# A nanobody against a HepT family toxin

An arginine on one of the target's helices lies against aromatic side chains of the starting nanobody, offering both a positive charge and a long hydrocarbon stem. The target is a HepT family RNase toxin from a type VII toxin-antitoxin system of Pseudomonadota. All structures and binding changes here are computed, not measured in a laboratory.

Target: MSDDVILAKAQSLERCVRRAREELAASADFAVDLTRQDAAILNVQRACELAVDIAFRLVRLNDLGAPATNRDAIDLLAAARMIDASLALSLKRMIGFRNVAVHQYIDLDITVVESVIRLGLDDLLAFSSVALRLSPNAG

Starting binder: QVQLVESGGGLVRTGGSLRLSCAASGSVDNYLYMKWYRQAPGLQREWIATILFWEDTKYASSVEGRFTGSRENEETVYLYLNNLEPEDTAVYYCEVFDDETAQTYWGQGTQVTVSS

This is the structural model for those sequences.
Amino acid sequence: MSDDVILAKAQSLERCVRRAREELAASADFAVDLTRQDAAILNVQRACELAVDIAFRLVRLNDLGAPATNRDAIDLLAAARMIDASLALSLKRMIGFRNVAVHQYIDLDITVVESVIRLGLDDLLAFSSVALRLSPNAG
Amino acid sequence: QVQLVESGGGLVRTGGSLRLSCAASGSVDNYLYMKWYRQAPGLQREWIATILFWEDTKYASSVEGRFTGSRENEETVYLYLNNLEPEDTAVYYCEVFDDETAQTYWGQGTQVTVSS
Repeated sequence: MSDDVILAKAQSLERCVRRAREELAASADFAVDLTRQDAAILNVQRACELAVDIAFRLVRLNDLGAPATNRDAIDLLAAARMIDASLALSLKRMIGFRNVAVHQYIDLDITVVESVIRLGLDDLLAFSSVALRLSPNAG
Repeated sequence: QVQLVESGGGLVRTGGSLRLSCAASGSVDNYLYMKWYRQAPGLQREWIATILFWEDTKYASSVEGRFTGSRENEETVYLYLNNLEPEDTAVYYCEVFDDETAQTYWGQGTQVTVSS
């Protein structure tokens, strides 16, 4: 049985990535476009949360342990060689961005947000693809 | 619990240079950024640099072009202070935000004194 939860979350993650990219691309001057900034950041945050959800589910489906933190879940997948070290590092970076966005939103540097959208979102998509391939073979 | 140790401060003449370092303990790959601040006697703490994981260091205008930040690894950052002036005399602090626990940590600081 394929994992319907991972599929649904991967599809939602891909939509969030698209939405964040659309908001950045549609803005003539993103640094002063507060509404588009909010929409982009929310979608990046949601994409990161969905990636974490997928990671926790993969850990559970493969009996890899009990992660204490979001980054622990990524480390468990890397230790099991389900993702490579480069992807694991990037996912932990994206978890860091999500945490800053949640806890320090008012101080969030908008140039960091632009960089994350330009440079970080492909790794979320890569993880989504890996997770879909792994879920048919879990077991 | 994160612990931060700054080092590299000292007495230097105007026009001189120093390299400050900040080493963080614990799970340092949890940090999106590390920041440098300074506090001169009788003044409020001033942000001077942010060293980001993905991009080049961001600087306060008062130090841009003279100070350079770099990351050696996910545990250690440097701040190169060049063309120092007496106005740069301060205790220099590093700060990390542990984004897993939403806790901010500061080091004890390292004194930089620039003589004329």

Numbering runs sequentially along each chain, not by an antibody scheme. Substitutions are always in the binder, and each candidate is compared with the incumbent, the best design so far.

## 1. D29E

Binder D29, in CDR1, forms a salt bridge with target K92. The D29E form is predicted to grip the target about as tightly, so the starting design stays. Glutamate gives up the bridge, lies against target L89 and makes a backbone hydrogen bond with target R93, apparently an even trade.

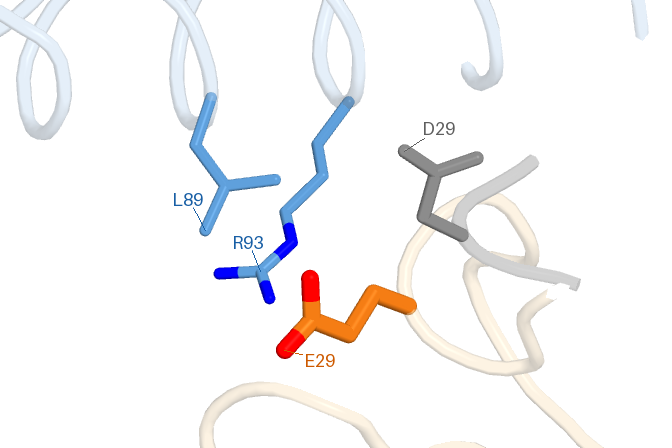
D29E near target L89 and R93, with the old side chain gray, the new one orange and target residues blue. The close-ups each come from a single predicted structure, whose polar contacts are dashed; the discussion ignores those that don't recur across predictions.

## 2. D99L

Binder D99, in CDR3, pairs with target R71, touches target G96 and hydrogen-bonds to target N99. With D99L, predicted affinity rises, making this the incumbent.

The pose shifts, and leucine settles against target R93, G96 and F97. In CDR1, binder V28 reaches target L89 and R93, while binder D29 takes over the R71 salt bridge. Covering a largely nonpolar patch probably outweighs the lost polar contacts.

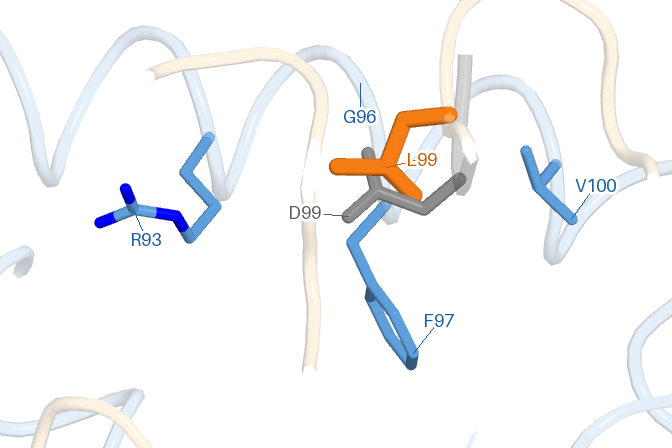
D99L with target R93, G96, F97 and V100.

## 3. D29W, L52Y, F53Y, L99F

Binder D29 bridges to target R71 and K92, and binder L99 covers the patch around target G96. In CDR2, L52 touches target V112 and F53 touches target R93. Should all four become the new aromatics, recognition is expected to deteriorate, so the incumbent stays.

Binder Y52 gains a hydrogen bond to target D109 and binder F99 reaches target V100 and L108, but W29 cannot form salt bridges. That loss may matter, though no substitution is isolated.

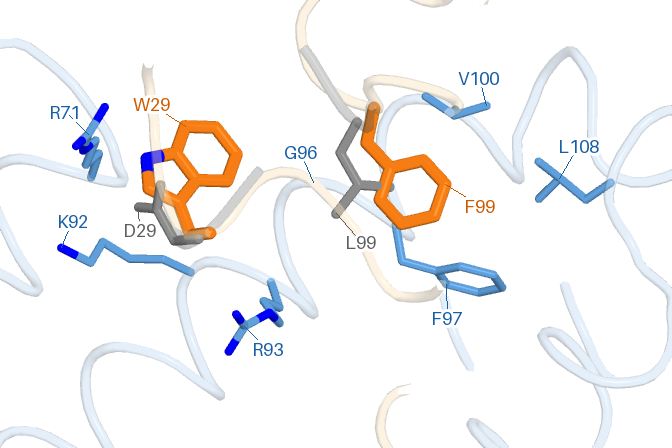
L99F and D29W with target R71, K92, R93, G96, F97, V100 and L108.

## 4. D29N, Y33K, F53Y, F97S

Besides the charge pairs of binder D29 and the contact of binder F53 with target R93, this candidate alters CDR1's Y33, against target V112, and CDR3's F97, against target V100 and L108. This form is predicted to grip far less tightly and is dropped. No reliable arrangement of the complex emerges. Removing an acid and nonpolar surface together is a plausible cause.

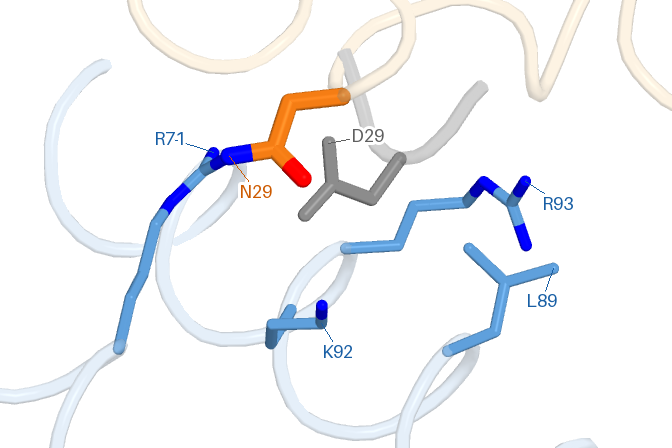
D29N laid onto the earlier pose, near target R71, L89, K92 and R93.

## 5. D29E

In the D99L background, binder D29 bridges to target R71 and K92 and touches target L89. With D29E, predicted affinity rises, and the substitution is kept.

Glutamate retains both bridges, lies along both basic residues and adds a backbone hydrogen bond with R71. Its extra reach seems to suit the shifted pose, which could explain why the same substitution is neutral in the starting design.

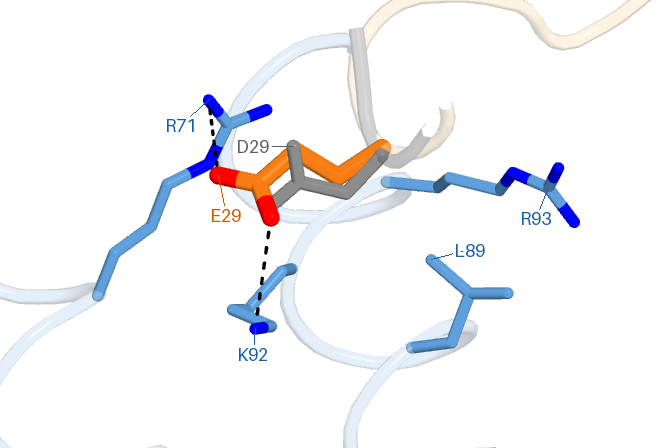
D29E with target R71, L89, K92 and R93.

## 6. L32K

Binder L32, in CDR1, rests against target R93, F97 and V112. Should L32K be made, recognition is expected to deteriorate sharply, and the incumbent stands. Lysine finds no stable partner, and binder V28 loses its hold on target L89 and R93. A positive charge probably fits poorly on nonpolar surface beside an arginine.

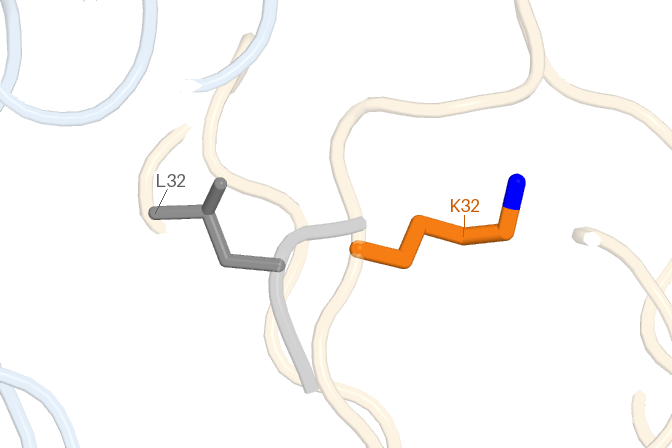
L32K, with no target residue near enough to be drawn.

## 7. L52F

Binder L52 touches target V112. The L52F form is predicted to grip more tightly and becomes the incumbent. The ring spans target V112 and S115, while binder D56 replaces binder E55 as the partner of target S115 and L119. Broader coverage of the helix may be responsible, along with this rearrangement of CDR2.

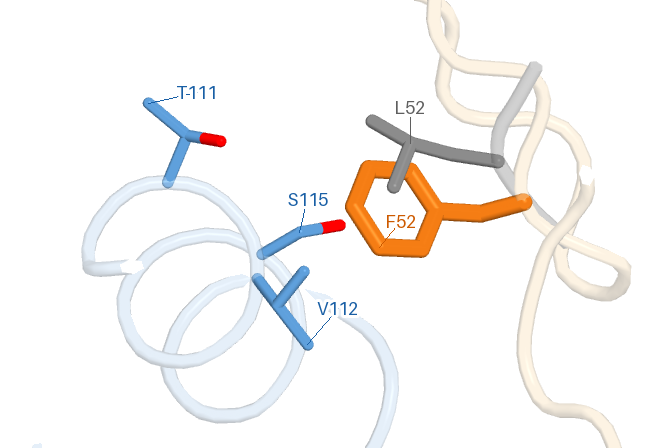
L52F with target T111, V112 and S115.

## 8. A102G

Binder A102, in CDR3, only grazes target Q104. With A102G, predicted affinity stays about where it was, so alanine remains. Glycine makes a backbone hydrogen bond with Q104, a gain perhaps offset by greater loop flexibility.

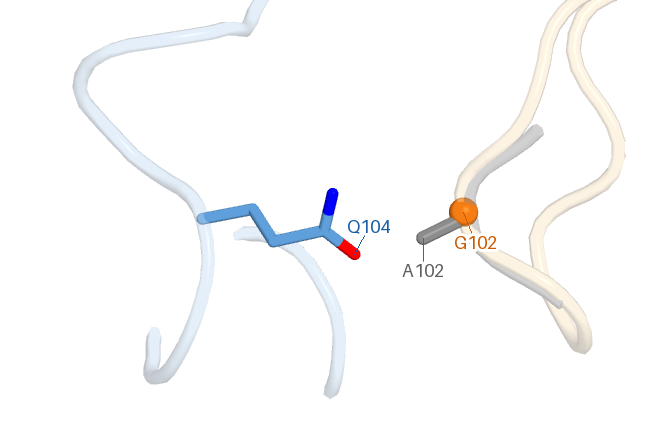
A102G beside target Q104.

## 9. E29L, F52I, W54Y, A102I

Binder E29 pairs with target R71 and K92, F52 covers target V112 and S115, and A102 skims target Q104. Binder W54, in CDR2, hydrogen-bonds to target S115 and lies across V116, L119 and G120. Should these substitutions be made, recognition is expected to deteriorate sharply, so none is kept.

Binder L29 has no lasting contact, and both I52 and Y54 lose target S115. CDR1 and CDR2 lose contacts together, so the blame cannot be assigned.

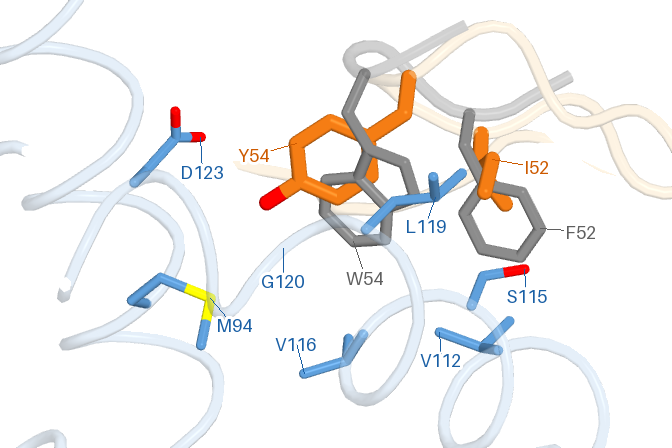
W54Y and F52I with target M94, V112, S115, V116, L119, G120 and D123.

## 10. E55G

Binder E55 now has no consistent target partner. The E55G form is predicted to grip about as tightly, leaving the incumbent in place. Glycine makes no stable contact either, suggesting that this side chain is dispensable here.

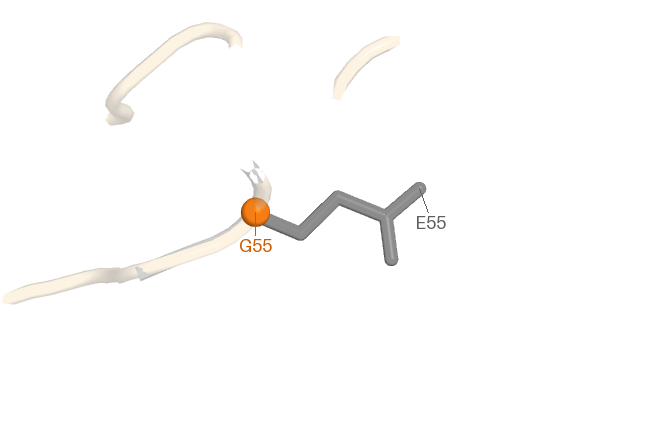
E55G, with no target residue within drawing range.

## 11. L32Q

Binder L32 sits against target R93 and F97. With L32Q, predicted affinity falls steeply, and leucine stays. The complex cannot be modelled with confidence. Since glutamine is uncharged, polarity alone may be enough to disrupt this spot.

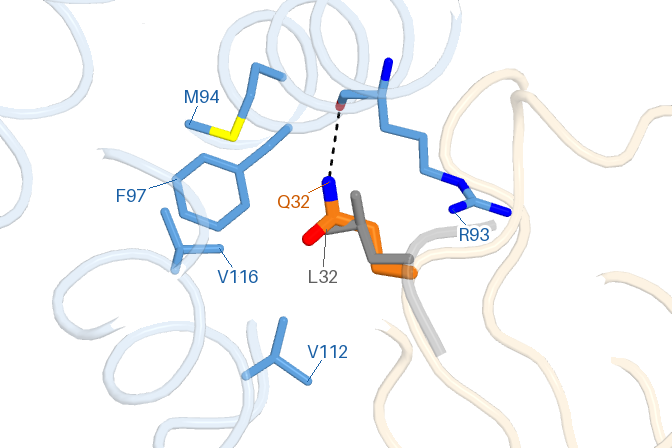
L32Q with target R93, M94, F97, V112 and V116.

## 12. L32R, Y33F, F97L, L99M

Binder L32 touches target R93 and F97, binder Y33 touches target V112, and binder F97 and L99 both meet target V100. Should this set be made, recognition is expected to deteriorate greatly, and it is set aside. No dependable pose is found. L32R is the likeliest cause given the lysine and glutamine results, but the other substitutions may contribute.

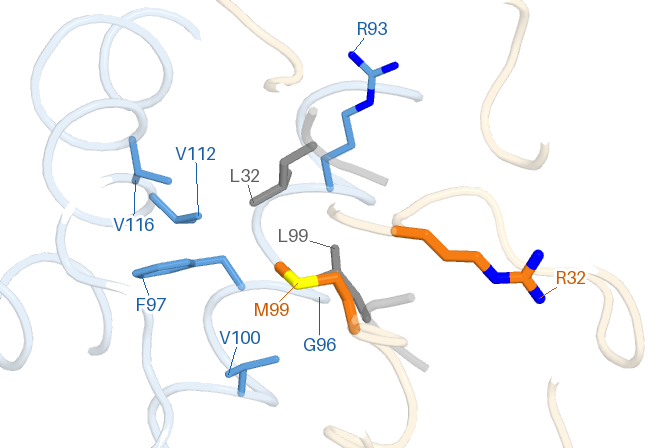
L99M and L32R with target R93, G96, F97, V100, V112 and V116.

## 13. V28P, L32I, F53T, D56E

Binder V28, L32 and F53 all contact target R93, with V28 also touching target L89 and L32 target F97. Binder D56 meets target S115, R118 and L119. This form is predicted to grip more tightly, and all four substitutions carry forward.

Each new residue keeps its predecessor's partners, so the contacts do not explain the gain. Proline might stiffen CDR1, but no single change can take the credit.

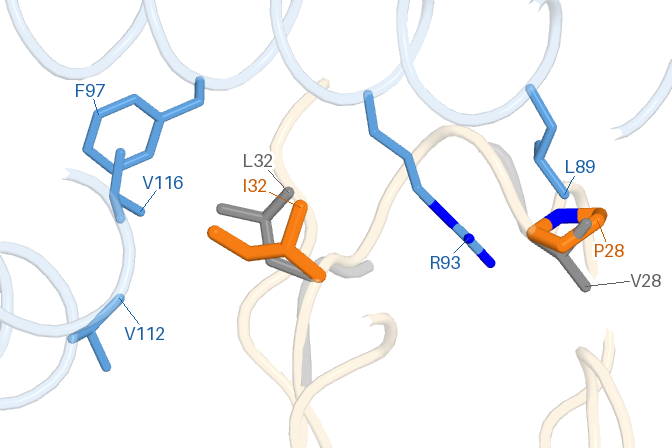
L32I and V28P with target L89, R93, F97, V112 and V116.

## 14. E55G, K58L, F97L, A102G

Binder E55 lacks a stable partner, and binder K58, in CDR2, sits near the like charge of target R118. Binder F97 touches target V100 and L108, while A102 grazes target Q104. With these substitutions, predicted affinity rises, giving a new incumbent.

Binder L58 and L97 touch the target only lightly, G102 bonds through its backbone to target Q104, and binder L99 regains target R93. Both glycine substitutions are neutral alone in an earlier background, so relief of charge repulsion is a reasonable but unproven explanation.

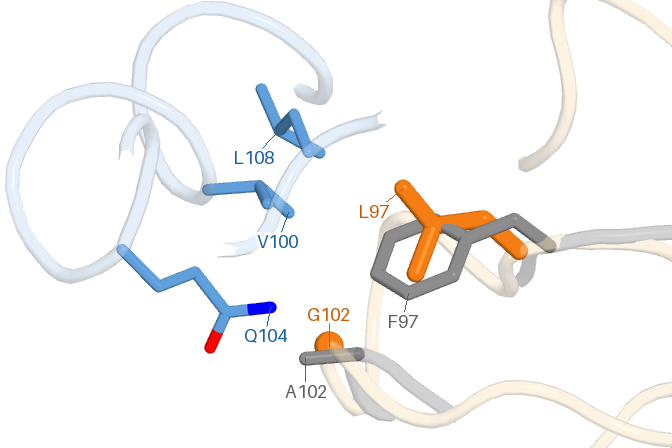
F97L and A102G with target V100, Q104 and L108.

## 15. P28V, N30H, Y33D, W54R

Binder P28 contacts target L89 and R93, N30 hydrogen-bonds to target R71, Y33 touches target V112, and W54 covers the target from S115 to G120. Should these substitutions be made, recognition is expected to deteriorate markedly, so the incumbent holds.

The pose shifts. Binder R54 reaches target S90 and D123, but H30 has no stable partner and binder F52 slides off target V112. The new polar contacts apparently cannot make up for the disrupted fit.

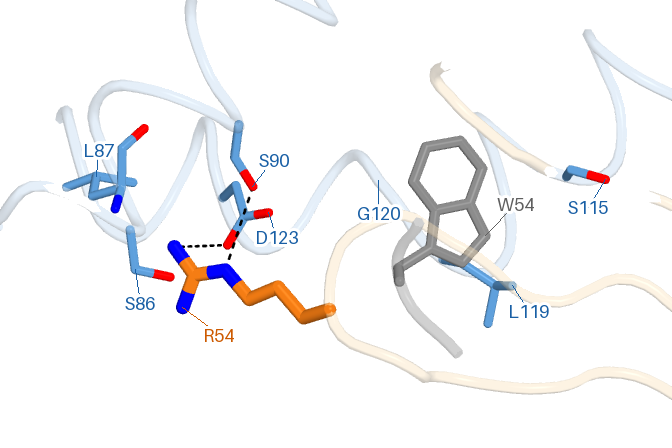
W54R with target S86, L87, S90, S115, L119, G120 and D123.

## 16. I32V

Binder I32 lies against target R93 and F97. The I32V form is predicted to grip about as tightly, so isoleucine stays. Valine keeps R93 but loses F97, suggesting that nonpolar character matters more here than exact size.

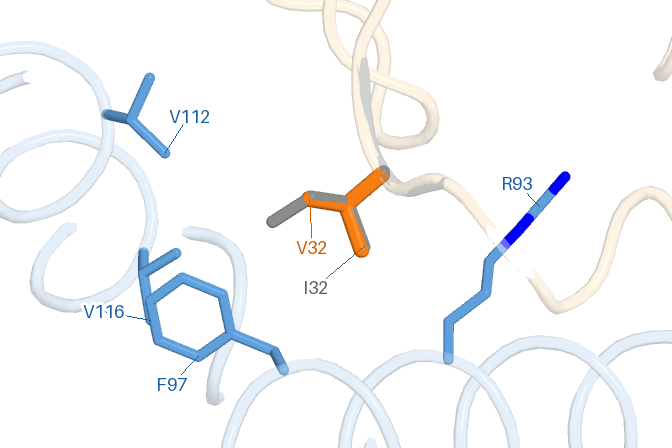
I32V with target R93, F97, V112 and V116.

## The final design and what the target wants

The best design is candidate 14, predicted to bind far better than the start and modelled with a confident interface. It carries V28P, D29E, L32I, L52F, F53T, E55G, D56E, K58L, F97L, D99L and A102G.

Final binder: QVQLVESGGGLVRTGGSLRLSCAASGSPENYIYMKWYRQAPGLQREWIATIFTWGETLYASSVEGRFTGSRENEETVYLYLNNLEPEDTAVYYCEVLDLETGQTYWGQGTQVTVSS

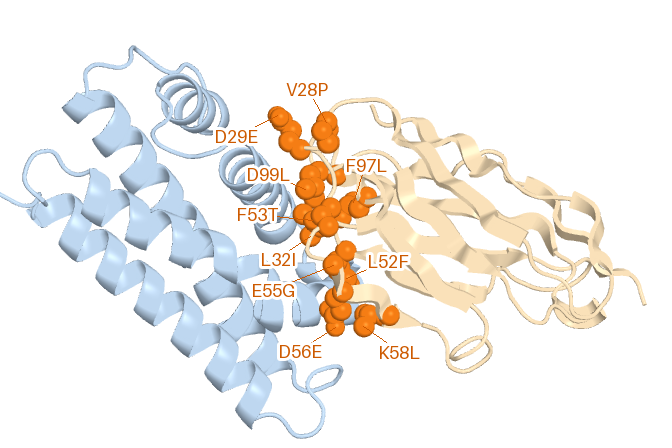
The final complex, with the target pale blue, the binder pale orange and side chains that differ from the start as orange spheres.

The predictions favor a nonpolar center over target R93, G96, F97 and V100, supplied by leucine at binder 99 and leucine, isoleucine or valine at binder 32. Along the target helix from V112 to G120, they favor phenylalanine at binder 52, and every improved design retains binder Y33 and W54.

At the edges, the favored design meets the target's basic residues with acids: binder E29 faces R71 and K92, binder E56 faces R118, and framework E74 faces R93. Of these, only position 29 is tested alone, and glutamate beats aspartate there once L99 is present. Binder 55 and 102 tolerate glycine.

Above all, the predictions argue against polar or positive side chains at binder 32. Less firmly, because the evidence comes from combined substitutions, they discourage removing the acid at 29, replacing W54, putting a charge at 33, or leaving a lysine at 58 beside target R118.